# Shaping an antibody against a Clavibacter DUF1905 protein

A phenylalanine, flanked by glycines in an arginine-bearing loop, is the landmark of this site on a DUF1905 domain-containing protein from Clavibacter. The binder is an antibody Fv. All structures and binding outcomes here are computed, and none has been measured.

Target: MDDDLPLDFTAPLEVWEARREFMTSVTVPVELGGMLQELGEAGRRGFGSVPVRVRVGLTTWRTSVFPKGDGTWMLPVKRAVRDAQALEVGGPVHVHLEPLG

Starting design: VH: EVQLQESGPSLVKPSQTLSLTCSVTGDSVGNDYLSWIRKFPGNKLEYMGYIKYSDKPVYHPSLKSRISITRDTSKNQYYLQLNSVTTEDTATYYCARGPGDYWGQGTSVTVSS VL: DIVLTQSPATLSVTPGDSVSLSCRASQSVELNLHWYQQKSHESPRLLIKYAFMKMSGIPSRFSGSGSGTDFTLSINSVETEDFGMYFCQQDEDDPETFGGGTKLEIK

Predicted complex (target, then binder):
């Protein structure tokens, strides 16, 4: 299966489990989820997360995307990225994903 | 829903081979994989290894020389063999779907003379 | 191997108390940290995958947090059915490993 396509999408910044620690993510839309599912199954270990390189504006970092179970995927956006790119909860985030591996 | 059931001997002598079967009923493991995990006296868990739908097993490095994980998809059964056992292999043995989202009930194995 | 250190080893509490269980990894596992409950004479049960994603049917009083090396399982208002062992597990790197467990027991 092809694993060489970068993925671009825009999604709102969401909060999850924000009781004592303020954590945010964006949801990778379902139309891109099939490609991530195929990549996650190739050489899969564990629960099927996919390592990625992410770019938002001028900030690039490495993380994983995690399957949510409904065909969409969760991309964590940590505080340093929010601060560097002045992202606000509910606001749009333009994301460039490059699957690694 | 998937159901997992371990079976095999409860007592094995040192230097023998421990052989266990995991029978899977209900849903199959499909494209997921099956893991073997053991719990020692004192509540320590060890992930022993797993087998994917590709039939290529992955083993804990400390067990690699004496472990074998196989399957028979027509019977929906998975097998663990552990060669040359010692008293240190006394544990409760579990099979589990994937990394551990469904577990069998476990089977207690004692290695003793 | 990635070593997972759970603390405390034992928590003695009264039903209604809120508790936090710690799991610290010897190197970053990012979000590849999972929590299991094992009651006496039962098999382990997956509570939370990926540090914070509760499995279906897990009561709202359970929550997980953390990333990298420091992780917490929180139980808000412990109920009598919550007593037992709690284990963390990582699958970031082979071999997959478990923590030593925290025993949650009635005071």
């Amino acid at each position: 299966m092809d694993d060489d396509l970068p993925l671009d999408f825009t999604a709102p910044l969401e909060v999850w489990e924000a009781r004592r620690e303020f954590m945010t993510s964006v949801t990778v839309p379902v139309e891109l989820g099939g490609m991530l599912q195929e990549l996650g199954e190739a050489g899969r270990r564990g629960f099927g997360s996919v390592p990625v390189r992410v770019r938002v504006g001028l900030t690039t970092w490495r993380t994983s995307v995690f399957p949510k179970g409904d065909g969409t995927w969760m991309l964590p956006v940590k505080r340093a990225v929010r601060d560097a790119q002045a992202l606000e909860v509910g606001g749009p985030v333009h994301v460039h994903l490059e699957p690694l591996g | 829903e998937v159901q997992l059931q371990e079976s095999g001997p409860s007592l094995v002598k040192p230097s023998q081979t421990l052989s266990l079967t995991c029978s899977v009923t209900g849903d199959s493991v499909g494209n997921d994989y099956l893991s073997w995990i053991r719990k020692f006296p004192g509540n320590k868990l060890e992930y022993m290894g797993y087998i994917k739908y590709s039939d290529k097993p992955v083993y804990h490095p400390s067990l690699k020389s004496r472990i074998s994980i196989t399957r028979d998809t027509s019977k929906n059964q998975y097998y663990l063999q552990l060669n040359s056992v010692t008293t240190e292999d006394t544990a409760t043995y579990y099979c589990a779907r994937g990394p551990g989202d469904y577990w069998g009930q476990g089977t207690s194995v004692t290695v003793s003379s | 191997d990635i070593v997972l250190t759970q603390s405390p080893a034992t928590l003695s509490v009264t039903p209604g108390d809120s508790v936090s269980l710690s799991c610290r990894a010897s190197q970053s596992v990012e979000l590849n940290l999972h929590w299991y409950q094992q009651k006496s004479h039962e098999s382990p049960r997956l509570l939370i995958k990926y540090a914070f994603m509760k499995m279906s049917g897990i009561p709202s009083r359970f929550s997980g947090s953390g990333s990298g090396t420091d992780f917490t399982l929180s139980i808000n208002s412990v109920e009598t059915e919550d007593f037992g062992m709690y284990f963390c597990q990582q699958d970031e790197d082979d071999p997959e490993t478990f923590g030593g467990g925290t025993k949650l027991e009635i005071k």

Residues are numbered sequentially along each chain rather than by an antibody scheme. Each step is compared with the running best, initially the starting design.

## Step 1: light-chain D93R

Light-chain Asp93, in CDR-L3, only grazes target Arg45. How is D93R expected to bind?

Prediction: Likely comparably to the running best, which stays. Arginine also just brushes Arg45, while heavy-chain Asp101 gains contact with target Phe47. The position seems too peripheral for its charge to matter.

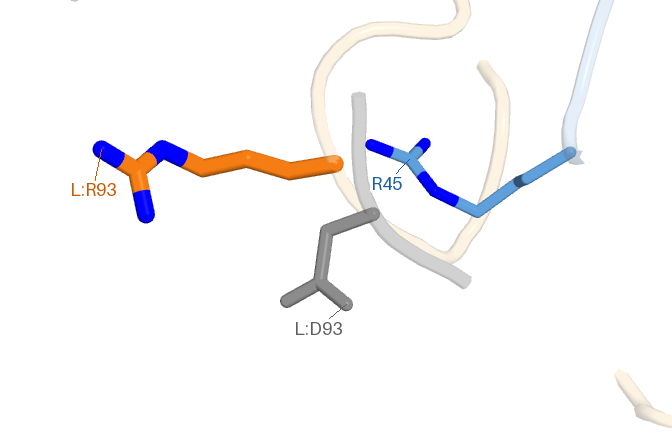
Light-chain D93R near target Arg45, with the old side chain gray, the new one orange and target residues blue. Throughout, dashed lines are the polar contacts of just the one model drawn; the description keeps to bonds found in a majority of the models.

## Step 2: heavy-chain K52W

Heavy-chain Lys52, in CDR-H2, hydrogen-bonds to the backbone of target Arg44. Is K52W a gain, a loss or neutral?

Prediction: A loss, so lysine stays. The variant cannot be placed reliably. A rigid indole may be unable to reach the backbone as a slender, flexible lysine does.

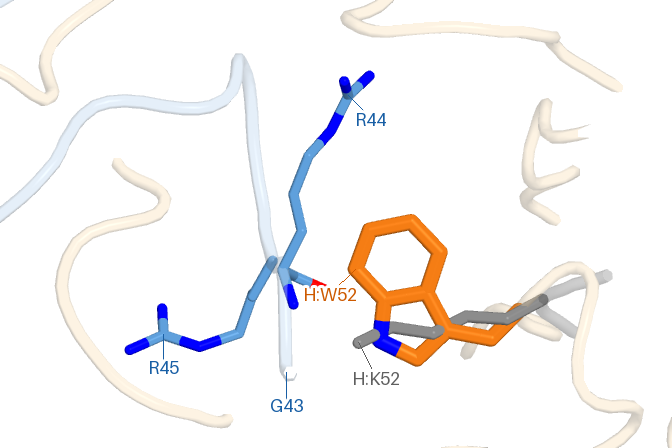
Heavy-chain K52W, laid onto the earlier design's pose, with target Gly43, Arg44 and Arg45.

## Step 3: light-chain D91Y

Light-chain Asp91, in CDR-L3, hydrogen-bonds through its backbone to target Arg45. Would D91Y mature affinity?

Prediction: No, computed affinity stays flat, and aspartate is kept. A backbone bond could survive a change of side chain, but the variant's pose is too uncertain to tell.

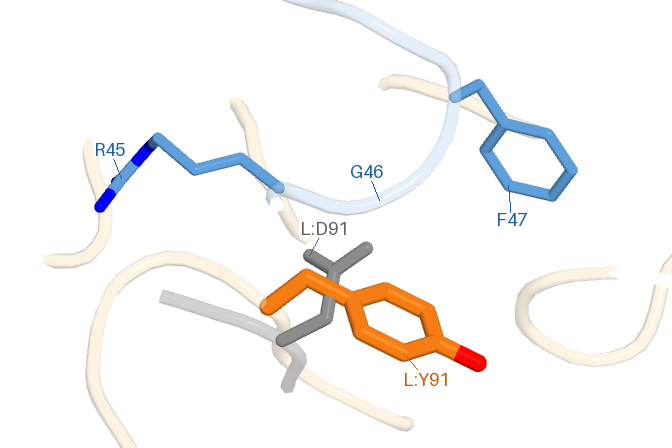
Light-chain D91Y with target Arg45, Gly46 and Phe47.

## Step 4: light-chain F52L

Light-chain Phe52, in CDR-L2, rests against target Trp16, Glu17 and Met74. What is the expected effect of F52L?

Prediction: Binding is likely impaired, and the replacement is dropped. No dependable pose emerges. Leucine offers less surface than the ring, which may matter in this version of the interface.

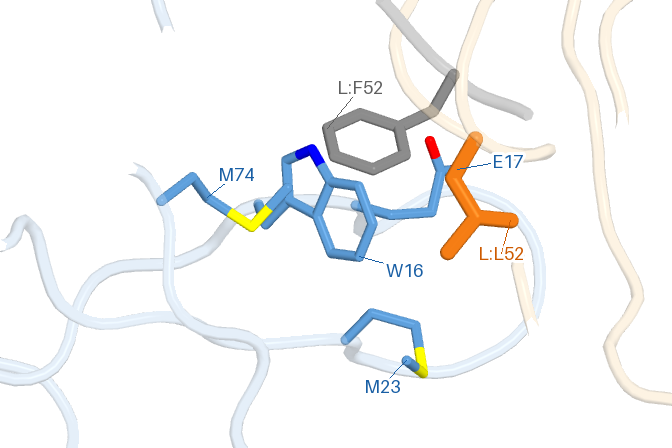
Light-chain F52L with target Trp16, Glu17, Met23 and Met74.

## Step 5: light-chain L31V

Light-chain Leu31, in CDR-L1, leans on target Phe66. Does L31V count as gain, loss or neutral?

Prediction: Loss, so leucine remains. The modelled placement is uncertain, but the shorter valine may fit the Phe66 ring less well.

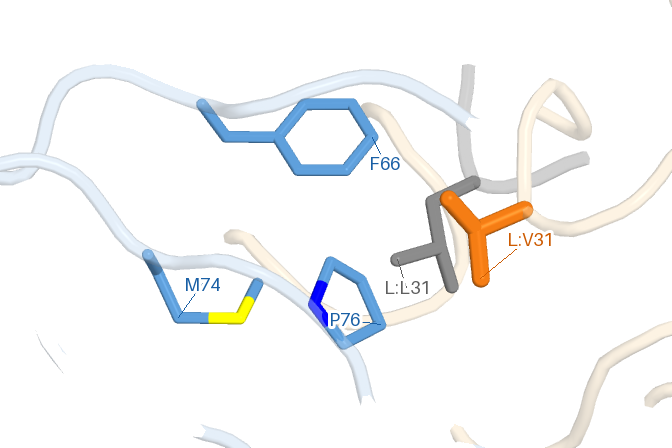
Light-chain L31V with target Phe66, Met74 and Pro76.

## Step 6: light-chain L31P

Would L31P, replacing that same leucine against target Phe66, be an affinity-maturing change?

Prediction: No, it erodes predicted affinity and is discarded. The pose is again unresolved. Proline has little reach and constrains the backbone, so it probably cannot reproduce leucine's fit.

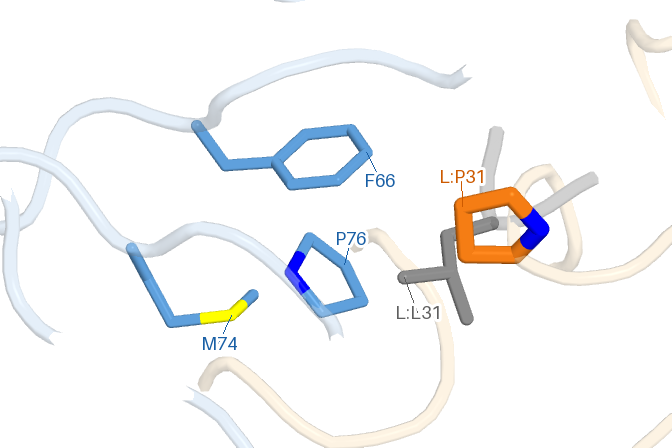
Light-chain L31P with target Phe66, Met74 and Pro76.

## Step 7: light-chain Y50F

Light-chain Tyr50, in CDR-L2, hydrogen-bonds to the backbone of target Phe47 and lies against Phe47, Phe66 and Pro67. How should Y50F compare?

Prediction: Binding is likely much improved, and this becomes the running best. Phenylalanine gives up the hydrogen bond, keeps the packing and adds target Ser49. Light-chain Asn32 now hydrogen-bonds to Ser49, and light-chain Met53 meets target Pro67. Burying a hydroxyl means stripping away its water, so a plain ring may settle more easily into this largely nonpolar patch.

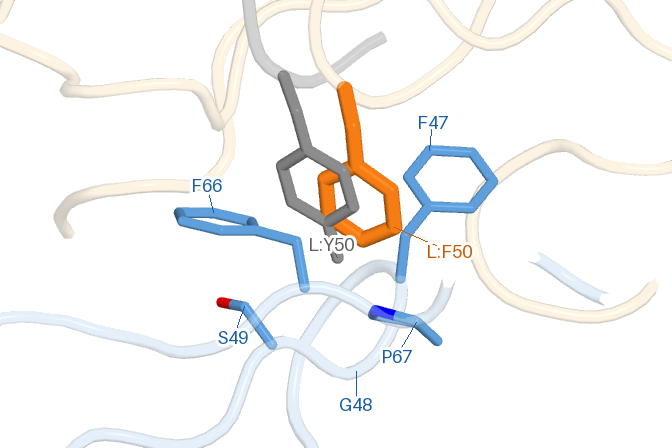
Light-chain Y50F with target Phe47, Gly48, Ser49, Phe66 and Pro67.

## Step 8: light-chain K54R

Light-chain Lys54, in CDR-L2, has no lasting contact with the target. Is K54R a gain, a loss or neutral?

Prediction: Neutral, and not adopted. Arginine keeps the charge and likewise finds no steady partner.

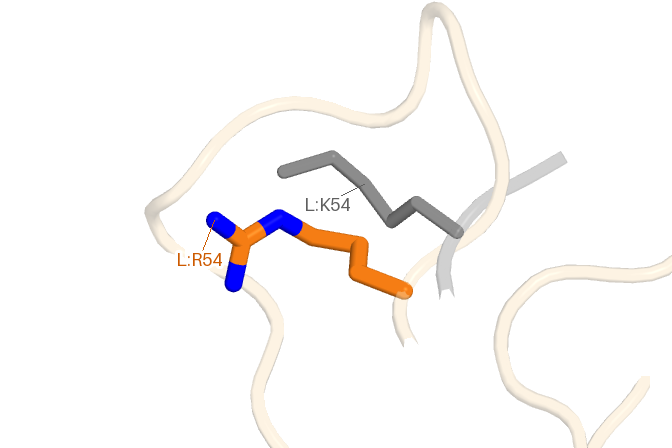
Light-chain K54R, with no target residue close enough to draw.

## Step 9: light-chain N32Q

Light-chain Asn32, in CDR-L1, hydrogen-bonds to target Ser49. Would N32Q mature affinity?

Prediction: No, modelled affinity falls, so asparagine stays. Glutamine keeps the bond and adds contact with target Phe66, but light-chain Met53 loses target Pro67 and Lys68. The longer side chain may nudge the neighboring loop away.

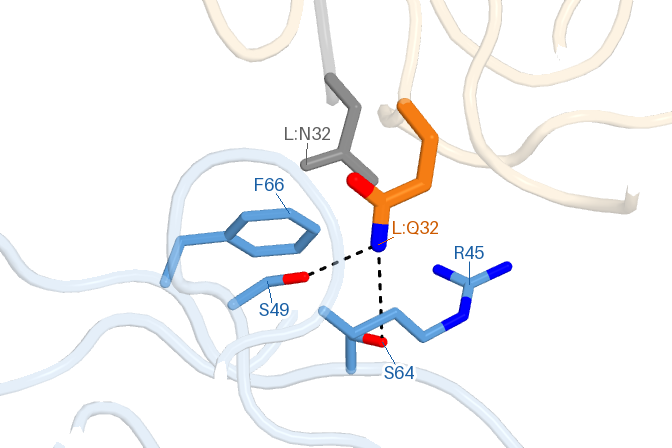
Light-chain N32Q with target Arg45, Ser49, Ser64 and Phe66.

## Step 10: light-chain E92D

The backbone of light-chain Glu92, in CDR-L3, hydrogen-bonds to target Arg45. What binding is expected of E92D?

Prediction: Likely comparable to the running best, which stands. Aspartate keeps the bond and adds a salt bridge to Arg45. Heavy-chain Lys52 bonds to the backbone of target Gly43, heavy-chain Tyr53 meets target Glu41, and light-chain Glu30 bonds to target Ser64. Why these additions bring no benefit is unclear.

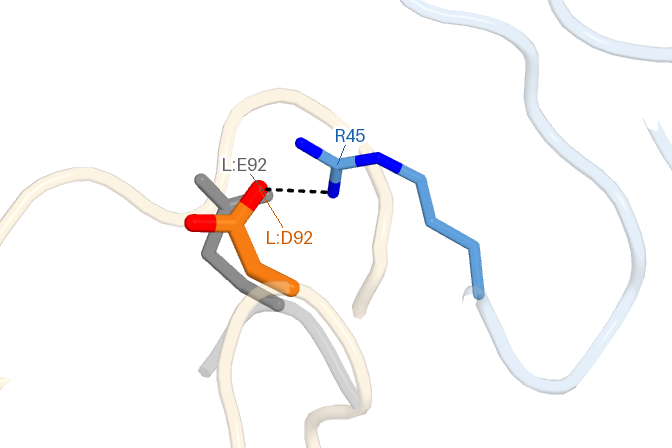
Light-chain E92D with target Arg45.

## Step 11: light-chain D93T

Light-chain Asp93 still only skims target Arg45. Which label fits D93T: gain, loss or neutral?

Prediction: Neutral, so aspartate remains. Threonine makes no steady contact, and light-chain Phe50 slips off target Ser49. As with arginine, the position appears to contribute little.

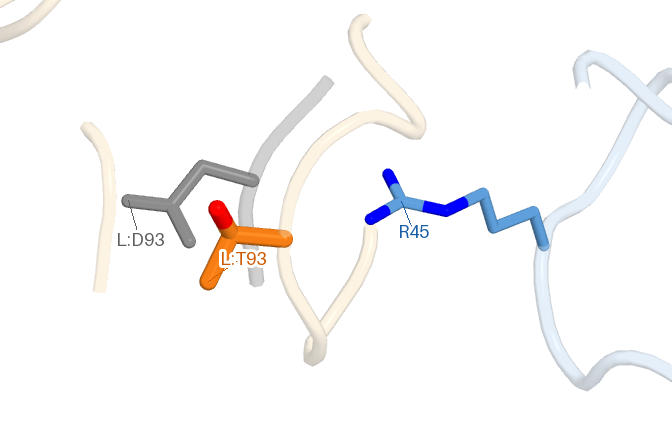
Light-chain D93T near target Arg45.

## Step 12: light-chain F52L

With Y50F in place, light-chain Phe52 touches target Trp16 and Met74. Would F52L mature affinity here?

Prediction: No, computed affinity holds level, and phenylalanine is kept. Leucine retains Trp16 but loses Met74. The same replacement was a predicted loss in step 4, so the better fit at light-chain position 50 may make this ring less necessary.

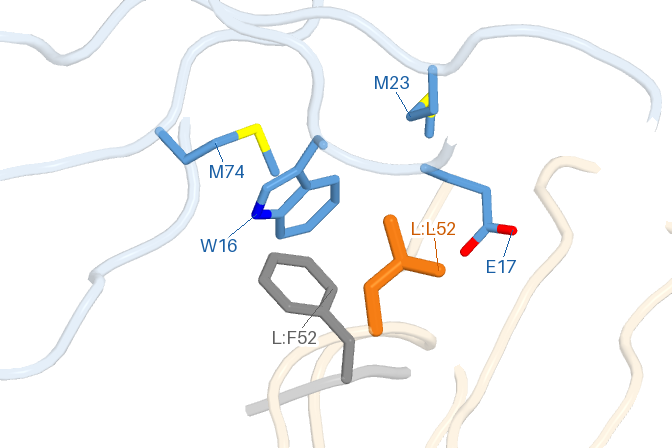
Light-chain F52L with target Trp16, Glu17, Met23 and Met74.

## Step 13: heavy-chain P99G

Heavy-chain Pro99, in CDR-H3, sits against target Gly46 and Phe47. What outcome is expected for P99G?

Prediction: Likely far stronger binding, and the replacement joins Y50F in the running best. Glycine forms a backbone-to-backbone hydrogen bond with Gly46. Unlike proline, it has an amide hydrogen and no ring, which probably lets the backbones approach and pair.

Light-chain Glu30 gains a bond to target Ser64, light-chain Lys49 meets target Phe47, and light-chain Phe52 reaches target Arg19. Heavy-chain Tyr33 loses its bond to the Gly46 backbone, and light-chain Asp91 its packing there.

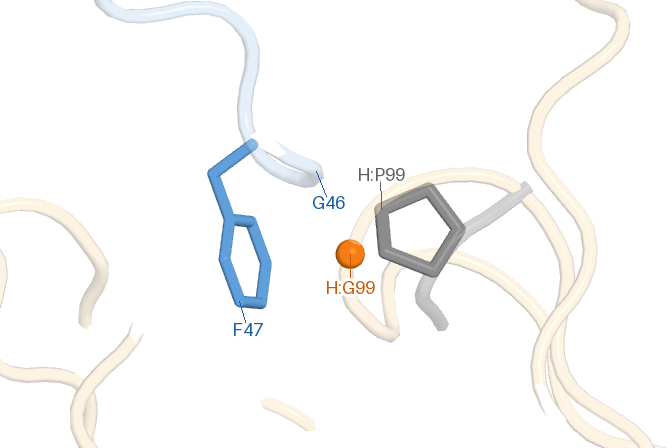
Heavy-chain P99G with target Gly46 and Phe47.

## Step 14: heavy-chain Y53K

Heavy-chain Tyr53, in CDR-H2, makes glancing contact with target Glu41. Is Y53K a gain, a loss or neutral?

Prediction: Neutral, and not carried forward. Despite its opposite charge, lysine forms no lasting pair with Glu41, perhaps because both stay in water. Light-chain Met53 gains target Met74, while light-chain Phe52 loses target Arg19.

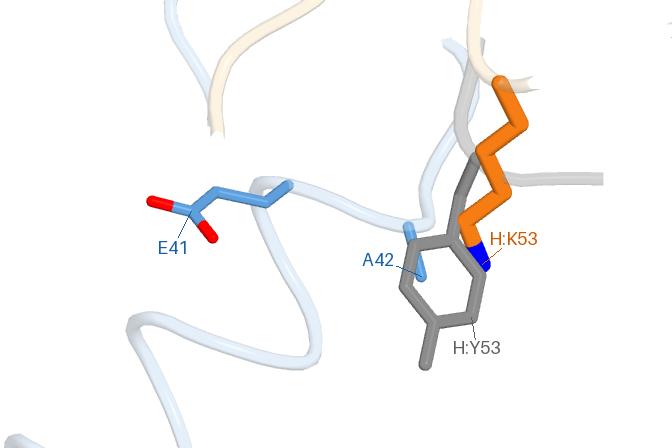
Heavy-chain Y53K with target Glu41 and Ala42.

## Step 15: light-chain F50K

Light-chain Phe50 nestles among target Phe47, Ser49, Phe66 and Pro67. Would F50K be affinity-maturing?

Prediction: No, expected affinity drops sharply, and phenylalanine stays. The variant has no trustworthy pose. Lysine removes the ring and brings a charge to a patch that seems to prefer going without even tyrosine's hydroxyl.

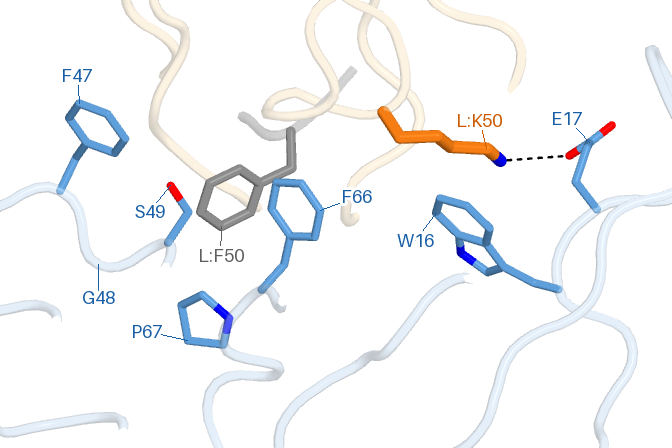
Light-chain F50K with target Trp16, Glu17, Phe47, Gly48, Ser49, Phe66 and Pro67.

## Step 16: heavy-chain Y33P

Heavy-chain Tyr33, in CDR-H1, covers target Arg45 and Gly46. How is Y33P expected to fare?

Prediction: Binding is likely impaired, so tyrosine remains. Proline only just reaches Gly46, and target Arg19 loses both light-chain Phe52 and its bond to the light-chain Gly66 backbone. The broad ring probably helps seat the target loop.

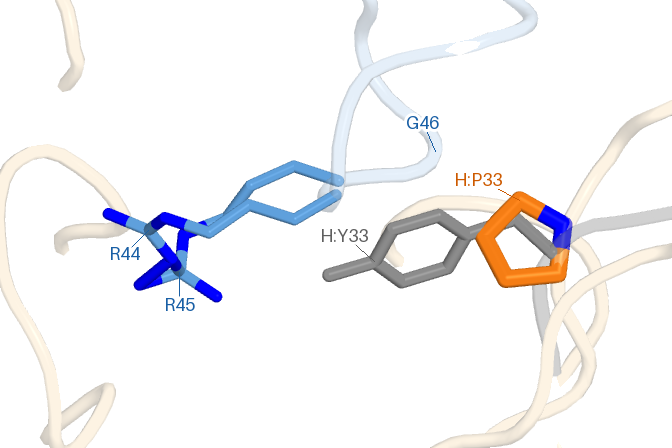
Heavy-chain Y33P with target Arg44, Arg45 and Gly46.

## Step 17: heavy-chain D32N

Heavy-chain Asp32, in CDR-H1, has no consistent partner on the target. Is D32N a gain, a loss or neutral?

Prediction: Neutral, leaving the running best unchanged. Asparagine finds no partner either, so the charge seems dispensable. Light-chain Phe52 loses target Arg19 without apparent cost.

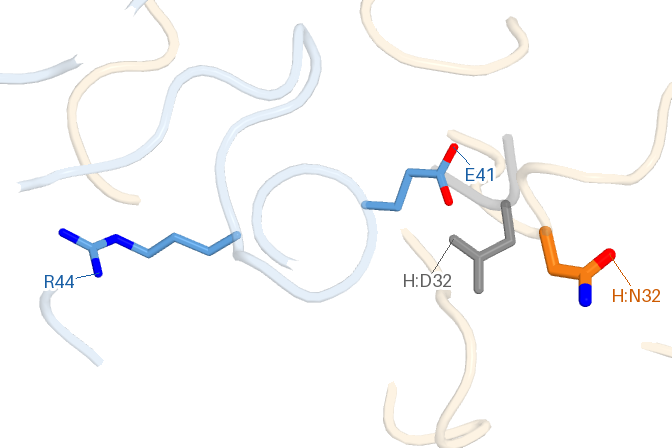
Heavy-chain D32N with target Glu41 and Arg44.

## Step 18: light-chain L31F

Light-chain Leu31 still rests on target Phe66. Would L31F mature affinity?

Prediction: No, it weakens predicted binding, and leucine is kept. Phenylalanine spreads across target Trp16, Met23, Phe66 and Pro76, but light-chain Phe52 and Gly66 both lose target Arg19. With valine and proline also losses, this spot seems to reward leucine's particular shape over sheer contact area.

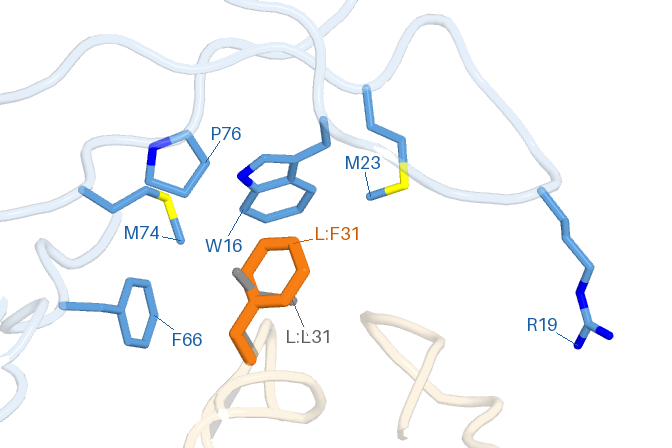
Light-chain L31F with target Trp16, Arg19, Met23, Phe66, Met74 and Pro76.

## The resulting design

The overall best is the step 13 design, carrying light-chain Y50F + heavy-chain P99G. It is predicted to bind far better than the start, with a confidently modelled interface.

Final design: VH: EVQLQESGPSLVKPSQTLSLTCSVTGDSVGNDYLSWIRKFPGNKLEYMGYIKYSDKPVYHPSLKSRISITRDTSKNQYYLQLNSVTTEDTATYYCARGGGDYWGQGTSVTVSS VL: DIVLTQSPATLSVTPGDSVSLSCRASQSVELNLHWYQQKSHESPRLLIKFAFMKMSGIPSRFSGSGSGTDFTLSINSVETEDFGMYFCQQDEDDPETFGGGTKLEIK

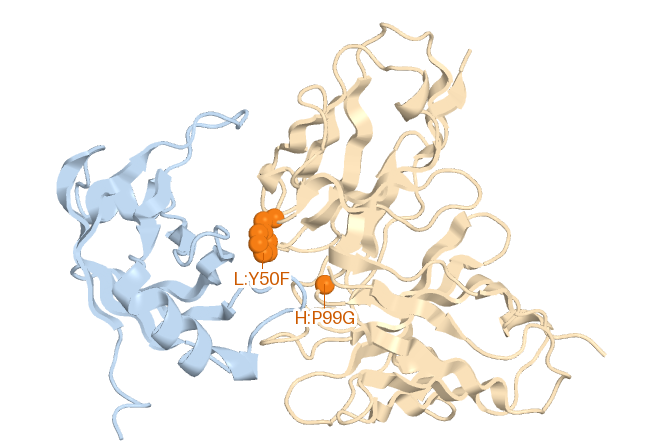
The whole final complex, with the target pale blue, the binder pale orange and the side chains that differ from the start as orange spheres.

## What does this target want from a binder?

The predictions favor a nonpolar aromatic ring at light-chain position 50, against target Phe47, Phe66 and Pro67. Light-chain His34, Leu46 and Lys49 also surround Phe47. Close by, size matters: leucine suits light-chain position 31 against target Phe66, and asparagine suits position 32 opposite target Ser49. Light-chain Phe52 covers target Trp16, Arg19 and Met74, though leucine is tolerated there alongside Y50F.

Along the target's Arg45 and Gly46, the models favor glycine at heavy-chain position 99 for backbone pairing and tyrosine at heavy-chain position 33 for packing. Either acid serves at light-chain position 92, where the final glutamate forms a salt bridge with Arg45.

The predictions argue against a hydroxyl or positive charge at light-chain position 50, resizing light-chain positions 31 and 32, proline at heavy-chain positions 33 and 99, and tryptophan at heavy-chain position 52. Charge changes at the rim make little computed difference, and extra contacts alone are a poor guide to predicted affinity.